# A nanobody against a CinA C-terminal domain

The surface covered by this nanobody consists of a helical face and the neighbouring strands and loop of a CinA C-terminal domain-containing protein from Actinomycetota. Aromatic and aliphatic side chains lie there beside polar and positively charged ones. All structures and binding effects described here were computed, and none was measured.

Target sequence: MSVVSQEAVEAMALGVCDLLGADVSVAVSGAAGPYPHEGQEPGTVWMATNVTGDVESFKVLFPFDRAQIRQFTVITVLNALRKRLESPRETF

Starting nanobody: QVQLVESGGGLVQPRGSLRLSCAASGFTVDDYQMSWYRQAPGKEREMVSTIAQNADFTNYSDSVKGRFTISRDNAKNTVYLHMNSLKPEDTAVYYCNAFDGYHDPWGQGTQVTVSS

This is the structural model for those sequences.
Amino acid sequence: MSVVSQEAVEAMALGVCDLLGADVSVAVSGAAGPYPHEGQEPGTVWMATNVTGDVESFKVLFPFDRAQIRQFTVITVLNALRKRLESPRETF
Amino acid sequence: QVQLVESGGGLVQPRGSLRLSCAASGFTVDDYQMSWYRQAPGKEREMVSTIAQNADFTNYSDSVKGRFTISRDNAKNTVYLHMNSLKPEDTAVYYCNAFDGYHDPWGQGTQVTVSS
Repeated sequence: MSVVSQEAVEAMALGVCDLLGADVSVAVSGAAGPYPHEGQEPGTVWMATNVTGDVESFKVLFPFDRAQIRQFTVITVLNALRKRLESPRETF
Repeated sequence: QVQLVESGGGLVQPRGSLRLSCAASGFTVDDYQMSWYRQAPGKEREMVSTIAQNADFTNYSDSVKGRFTISRDNAKNTVYLHMNSLKPEDTAVYYCNAFDGYHDPWGQGTQVTVSS
């Protein structure tokens, strides 16, 4: 299993909730995976959101420098979580 | 019923300026990462500029940095690309894109031609 993959990021989001006893989590993993290098661009980031065990994930390509990839990644994954928490399913 | 409609393209002389508009309907532009891409004949589509969701973080490709500016007007639900100091190599169809992790709509594009 690749460390930069859909399966890896979903496992991370599930694992964080189990480890911390939390109901909600996010996880991200870039194209450099756990071994990032300065200035290296592949720009691919996998993101997962976990809401009470219901995990969703997606991939984004950021053709940006490393600092901007980090900034956009945080904004993107947190907004994805926010939208899940604000969805019509709130009527449950 | 999600739509992105680009406008403002045209023929312009080198060193000229244009403002492209991307009017959105069916969603709020502030909730999406809004991007401009362009595609010249025989080339792959490339990112030109991006503005983040719910924030003022922007990115520009090296080829346009310092010449182009992306902005968002939430009251008009519209994103702009202000293009200055235009060069013949800026000739392309310019596309607006929105992305929020789940949706990835594209406009149909607007042609920009910089005469040589």

Numbering is sequential along each chain and follows no antibody scheme. Every replacement was made in the binder, on the current lead, which was initially the starting nanobody.

## The CDR3 and CDR2 contacts

Round 1 changed phenylalanine 99 to aspartate and tyrosine 102 to arginine; predicted binding was essentially unchanged, and neither was kept. Phe99 had rested against target Phe58 and Val60, and Tyr102 against target Ala80 and Arg84. Asp99 only grazed the target, and Arg102 made no lasting contact. The binder shifted, and new contacts from its Gln33 to target Leu61 and Phe62 may have compensated.

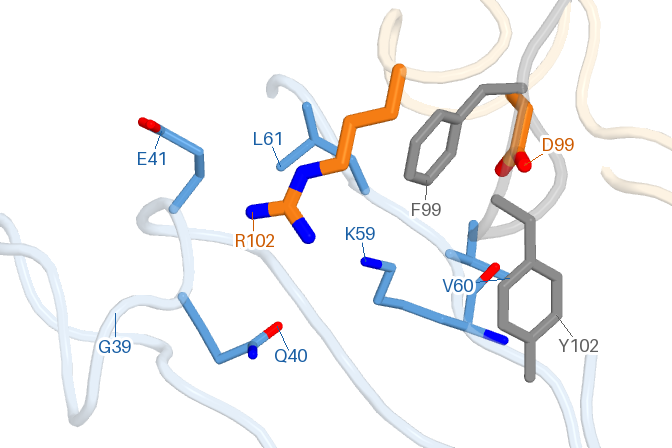
Phenylalanine 99 to aspartate and tyrosine 102 to arginine near target Lys59, Val60 and Leu61, with the old binder overlaid on the new pose, old side chains gray, new ones orange and target residues blue. In every panel, a dashed line is a polar contact in that particular model; the text goes by what most predictions agree on, which may be fewer bonds.

In round 2, phenylalanine 57 to leucine ranked higher and gave the new lead. Both side chains lay against Gln71, Phe72 and Ile75 on the target helix, so the smaller leucine may simply have fitted better. Elsewhere, binder Asp31 gained a backbone hydrogen bond with target Asn79, and binder Tyr102 switched its hydrogen bond from target Ala80 to Glu56.

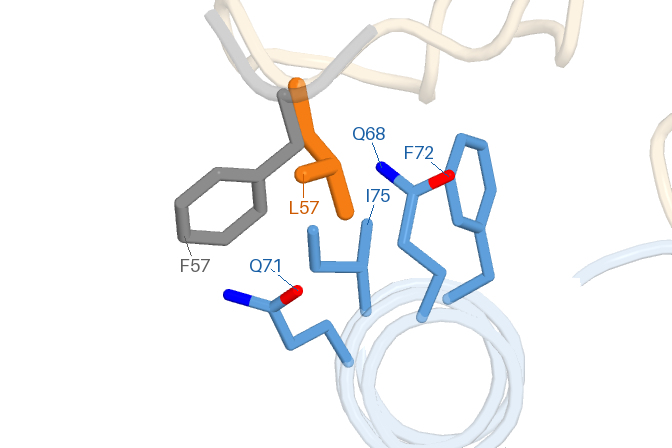
Phenylalanine 57 to leucine beside target Gln71, Phe72 and Ile75.

Round 3, tyrosine 102 to phenylalanine, left predicted affinity about level and was not adopted. Removing the hydroxyl ended the hydrogen bond to target Glu56, while the ring exchanged target Phe58 for Ala80 and Arg84. The bond seemed dispensable, or the new packing offset it.

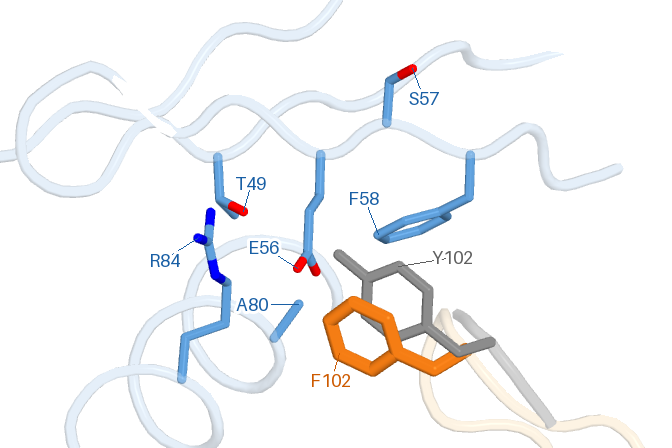
Tyrosine 102 to phenylalanine among target Glu56, Phe58, Ala80 and Arg84.

Round 4 combined leucine 57 to phenylalanine with phenylalanine 99 to histidine, for a large predicted loss, and was discarded. The restored ring at 57 also reached target Gln68, and binder Thr58 lost its backbone hydrogen bond to that residue. The more polar His99 kept target Val60 but not Phe58. Undoing round 2 probably explained part of the loss, and histidine may have added to it.

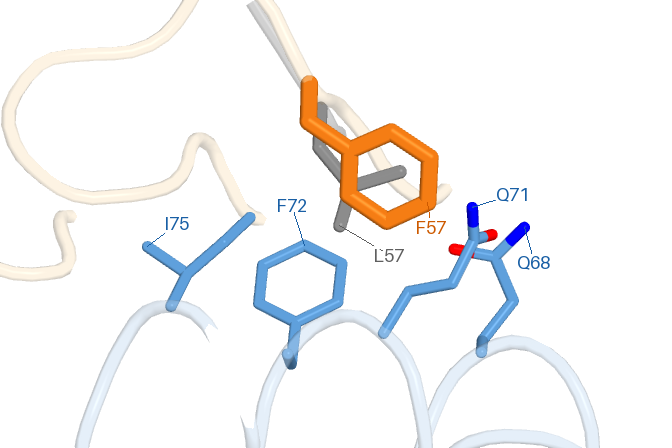
Leucine 57 to phenylalanine beside target Gln68, Gln71, Phe72 and Ile75.

## The loops along the target helix

Round 5 took tyrosine 32 to glutamate and leucine 57 to proline. It ranked far lower, and the lead stood. Tyr32 had only brushed target Lys83, whereas Leu57 had covered target Gln71, Phe72 and Ile75. The variant could not be placed reliably, so its contacts offered no explanation. Proline restricts the backbone and might have distorted CDR2, but neither replacement was tested alone.

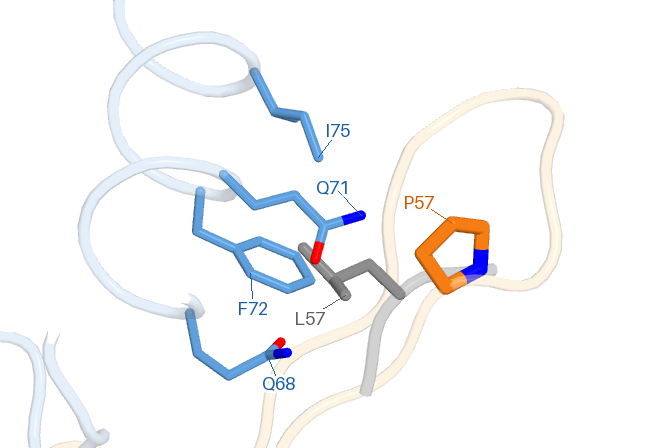
Leucine 57 to proline, shown with target Gln71, Phe72 and Ile75.

With asparagine 54 to leucine and tyrosine 102 to phenylalanine in round 6, predicted affinity increased, and both were carried forward. Asn54 had held no persistent contact in the lead; Leu54 lightly met target Asn79 and Arg82. Position 102 left target Glu56 and Phe58 for Ala80, Lys83 and Arg84, whose aliphatic portions can support a ring. Since Phe102 alone had been neutral, the gain probably came from Leu54 or from the combination.

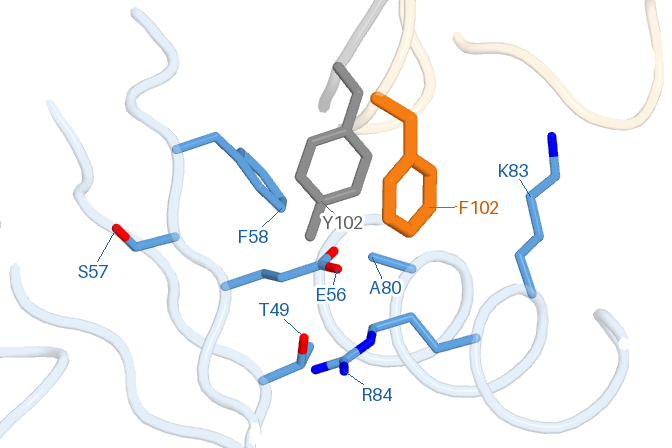
Tyrosine 102 to phenylalanine with target Glu56, Phe58, Ala80, Lys83 and Arg84.

Round 7, leucine 54 to glutamate with aspartate 100 to tyrosine, was predicted to destabilize the complex greatly and was dropped. No dependable binding arrangement emerged. Tyrosine could not reproduce the salt bridge from Asp100 to target Lys83, and glutamate removed the recently added hydrophobic side chain. Either could have mattered.

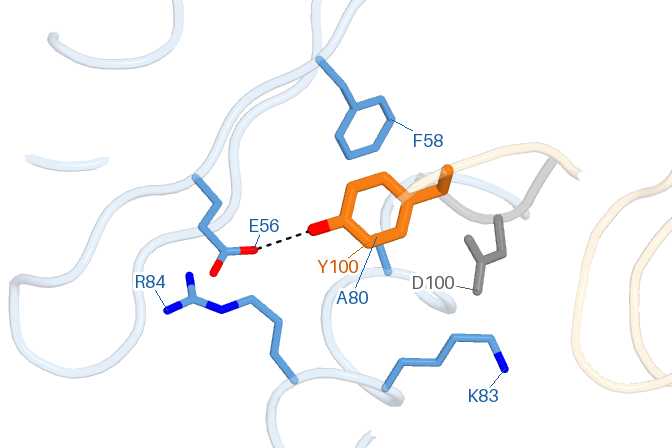
Aspartate 100 to tyrosine, shown with target Ala80, Lys83 and Arg84.

In round 8, leucine 57 to tyrosine sharply reduced predicted binding, so leucine stayed. Tyrosine retained target Gln71 and Phe72 and added Gln68, yet the wider contact brought no benefit. Together with round 2, this suggested that an aromatic ring was too bulky or rigid for this stretch of helix.

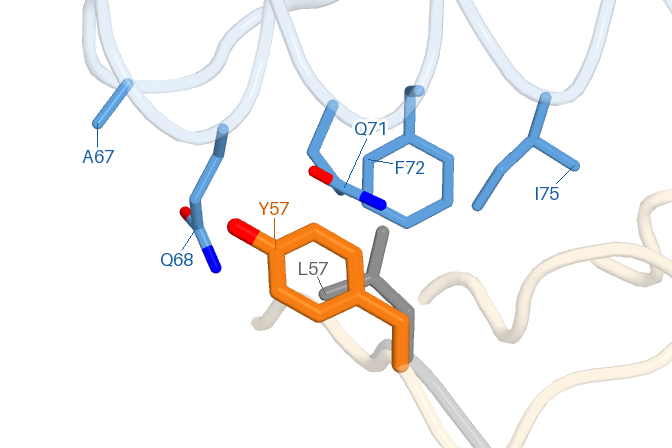
Leucine 57 to tyrosine beside target Gln68, Gln71 and Phe72.

Round 9 changed aspartate 31 to serine and leucine 57 to methionine, ranked about equally, and left the lead in place. Methionine, another nonaromatic hydrophobic residue, met the same target Gln71 and Phe72. Ser31 lost the salt bridges to target Arg82 and Lys83 but preserved backbone hydrogen bonds with target Asn79 and Lys83. The charge at 31 thus appeared nonessential, at least alongside Met57.

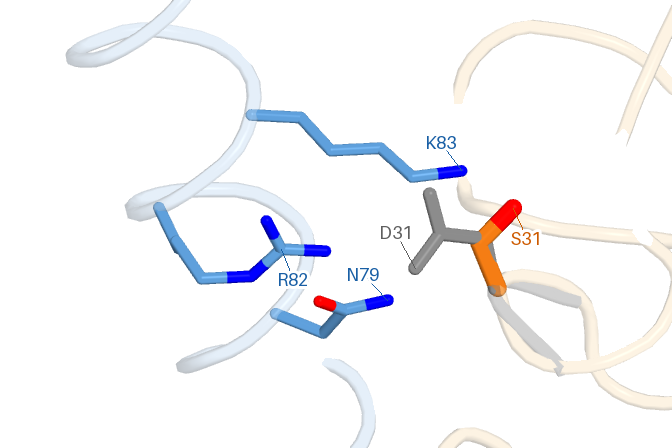
Aspartate 31 to serine near target Asn79, Arg82 and Lys83.

Round 10 paired aspartate 100 to tyrosine with phenylalanine 102 to aspartate; predicted affinity decreased, and the pair was set aside. Neither new residue stayed in touch with the target. The salt bridge to target Lys83 and the ring's packing against target Ala80, Lys83 and Arg84 disappeared together. Moving the negative charge along CDR3 did not recreate its pairing.

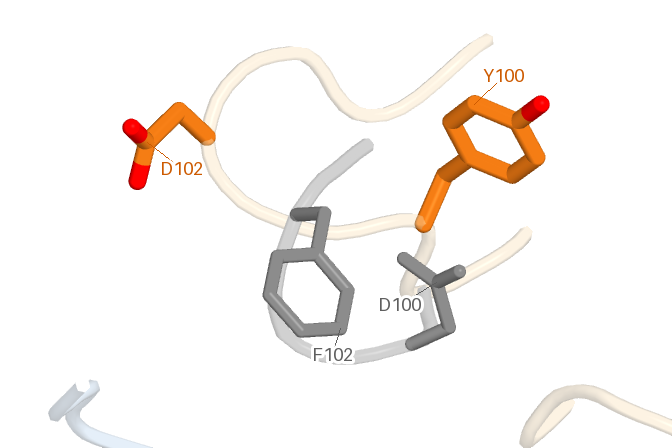
Aspartate 100 to tyrosine and phenylalanine 102 to aspartate, with the old binder overlaid on the new pose and no target residue near enough to draw.

## The flanks of CDR2 and the CDR3 contact with the strands

Asparagine 59 to serine, in round 11, ranked lower and was not retained. Serine still hydrogen-bonded to target Gln68 and touched target Phe64 and Phe72, but no longer packed against Gln68. The longer asparagine may have filled this space better in the current lead.

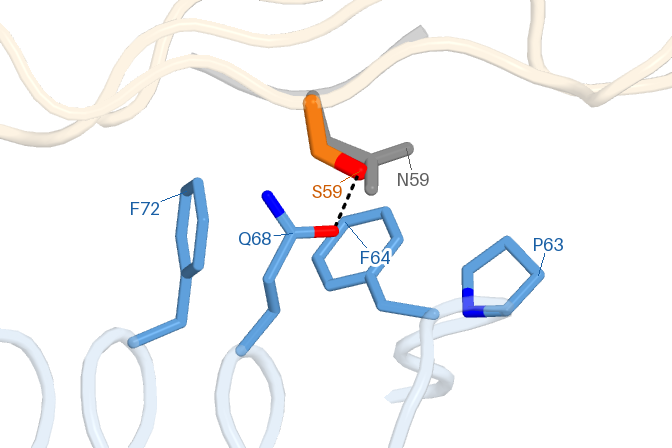
Asparagine 59 to serine among target Phe64, Gln68 and Phe72.

Round 12 changed threonine 58 to valine and phenylalanine 99 to serine, producing a predicted loss and no new lead. Position 58 lost its backbone hydrogen bond with target Gln68, presumably through local movement, since valine has the same backbone groups. Ser99 gave up the ring's contacts with target Phe58 and Val60. The two effects could not be separated.

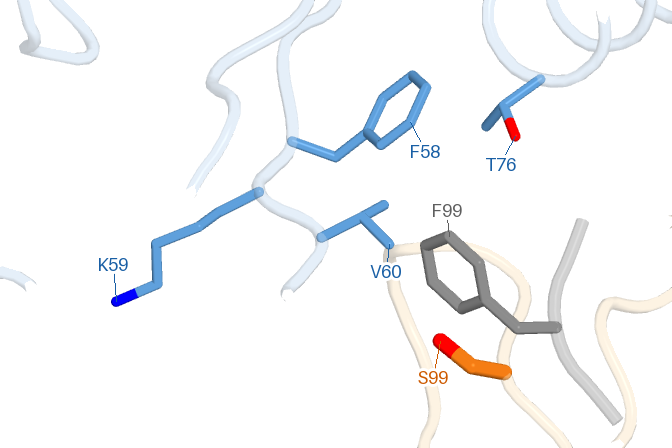
Phenylalanine 99 to serine near target Phe58 and Val60.

Predicted binding was reduced by leucine 54 to valine in round 13, and leucine remained. Valine still skimmed target Asn79 but fell short of Arg82, while binder Asp31 lost its backbone hydrogen bond and packing with target Lys83. Hydrophobicity alone seemed insufficient; leucine's reach or shape may have helped position the neighbouring loop.

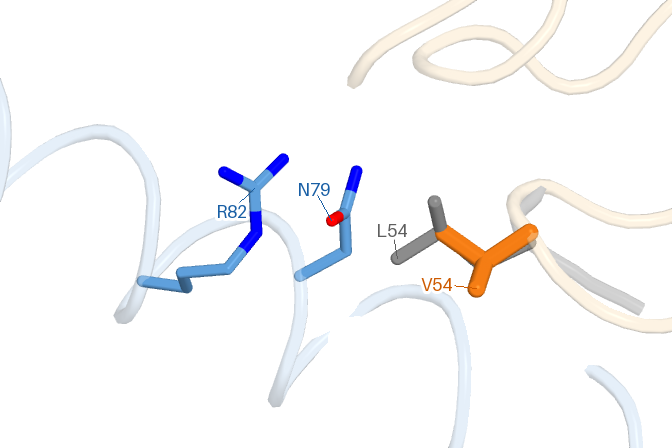
Leucine 54 to valine near target Asn79 and Arg82.

Round 14 changed threonine 50 to serine and glycine 101 to leucine. Predicted binding improved, and this became the current lead. Ser50 sat more loosely against target Phe64 and Phe72 than threonine had. Gly101 had only grazed target Phe58, whereas Leu101 nestled against target Met47, Phe58, Thr76 and Ala80, between strands and helix. Binder Asp31 and Gln53 also gained hydrogen bonds to target Asn79. Filling that largely nonpolar hollow was a plausible cause, although neither replacement was isolated.

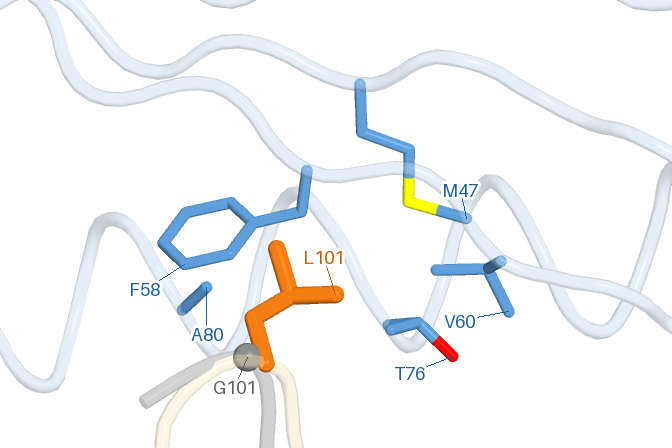
Glycine 101 to leucine among target Met47, Phe58, Thr76 and Ala80.

## The hollow between strands and helix, and the Phe72 patch

Round 15, glutamine 53 to proline with leucine 101 to glycine, ranked much lower and was abandoned. Pro53 kept the packing against target Ile75 and Asn79 but lost glutamine's hydrogen bond to Asn79. Gly101 left the hollow unfilled, with only faint contact to target Phe58 and Ala80. Both changes may have contributed.

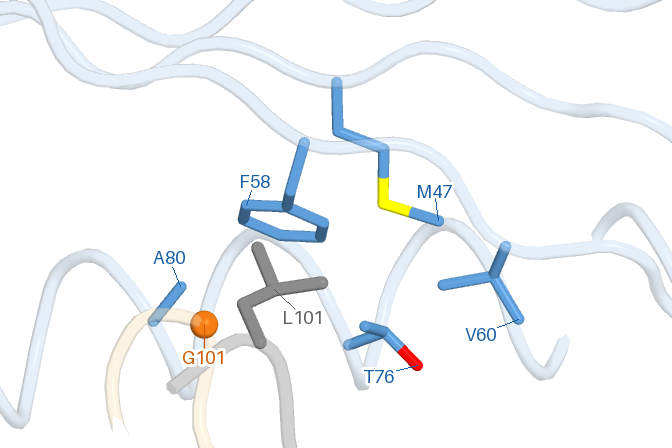
Leucine 101 to glycine with target Met47, Phe58, Thr76 and Ala80.

In round 16, glutamine 33 to leucine and leucine 101 to glycine lowered predicted affinity, leaving the lead as it was. Leu33 added target Phe62 to the existing contact with Phe72. That extra hydrophobic contact apparently did not make up for the emptied hollow and the side-chain hydrogen bonds lost at target Asn79.

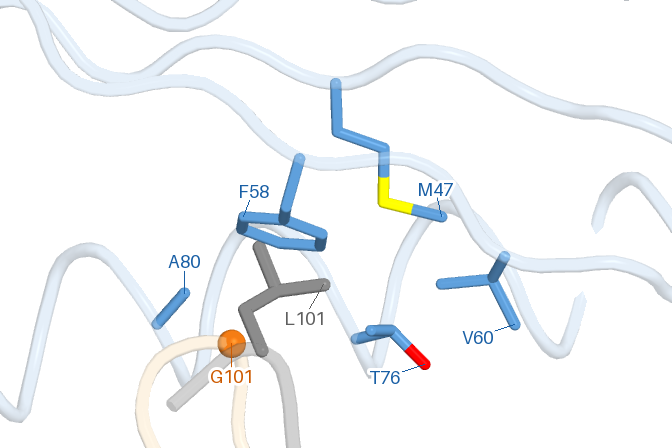
Leucine 101 to glycine near target Met47, Phe58, Val60 and Thr76.

Round 17 joined asparagine 59 to serine with leucine 101 to glycine; the pair was predicted to destabilize the complex and was not kept. Ser59 again lost packing against target Gln68, and Gly101 retained only a trace of contact with target Phe58. Every return to glycine had now ranked lower, consistent with a useful Leu101, though each included another replacement.

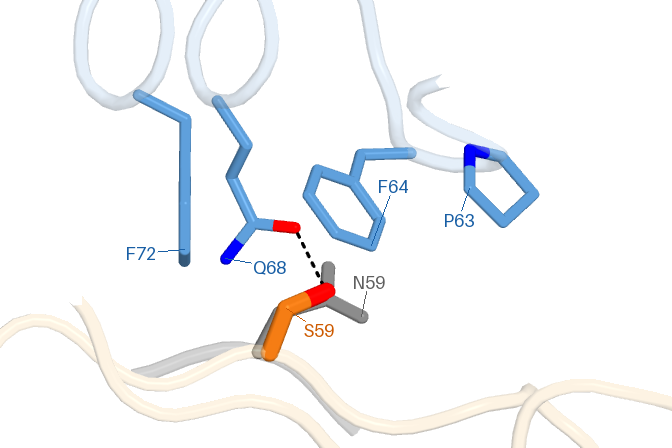
Asparagine 59 to serine beside target Phe64, Gln68 and Phe72.

Round 18 combined glutamine 33 to leucine and asparagine 59 to serine, and predicted affinity fell steeply, so the lead was retained. Leu33 again reached target Phe62, and Ser59 kept its hydrogen bond to target Gln68 without the packing. Binder Asp31 and Gln53 lost side-chain hydrogen bonds to target Asn79, and Asp31 lost its salt bridge to target Lys83. These losses may have contributed, but did not clearly account for the size of the drop.

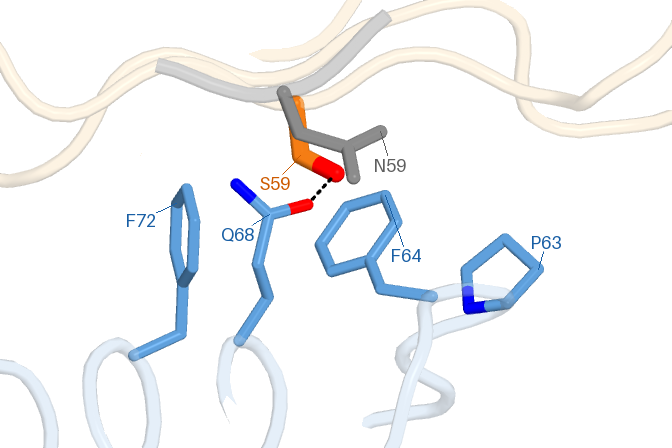
Asparagine 59 to serine with target Pro63, Phe64, Gln68 and Phe72.

Threonine 58 to serine and asparagine 59 to serine, in round 19, left predicted binding about the same and were not adopted. Both positions preserved their hydrogen bonds with target Gln68. Position 59 again lost packing there, but binder Ser50 settled against target Phe64, perhaps compensating. The cost of Ser59 therefore seemed to depend on its neighbours.

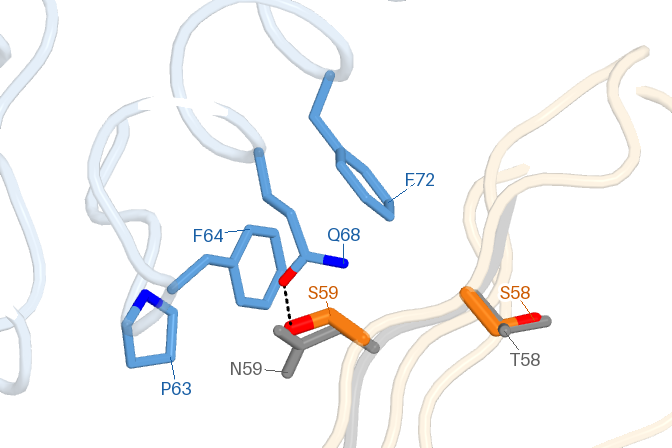
Threonine 58 to serine and asparagine 59 to serine near target Phe64, Gln68 and Phe72.

## The whole interface

The best design was the lead from round 14, carrying Ser50, Leu54, Leu57, Leu101 and Phe102. It ranked far higher than the start, with moderate confidence in its modelled interface.

Final nanobody: QVQLVESGGGLVQPRGSLRLSCAASGFTVDDYQMSWYRQAPGKEREMVSSIAQLADLTNYSDSVKGRFTISRDNAKNTVYLHMNSLKPEDTAVYYCNAFDLFHDPWGQGTQVTVSS

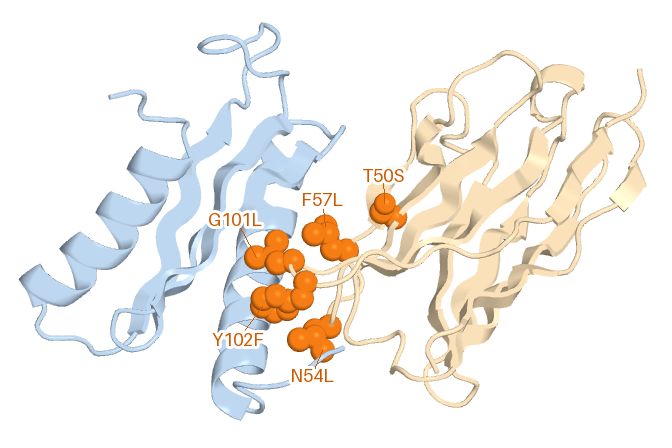
The final complex, with the target pale blue, the binder pale orange and side chains that differ from the start as orange spheres.

The predictions favored nonaromatic hydrophobic side chains at three binder positions. Position 57 suited leucine, and possibly methionine, against target Gln71 and Phe72. Position 54 preferred leucine to valine near target Asn79. Leucine at 101 filled the hollow formed by target Met47, Phe58, Thr76 and Ala80, though its support came from paired replacements. Binder position 102 accepted either tested aromatic ring, with phenylalanine lying across target Ala80, Lys83 and Arg84, and binder Phe99 covered target Val60.

Around this packing, the favored design kept polar partners: binder Asp100 for target Lys83, binder Gln53 and Asp31 for target Asn79, and binder Thr58 and Asn59 for target Gln68. The charge at 31 appeared negotiable. The predictions argued against aromatic rings at 57, valine at 54 and serine at 59 on its own. Less directly, they also disfavored proline at 53 or 57, leucine at 33, tyrosine at 100 and a return to glycine at 101.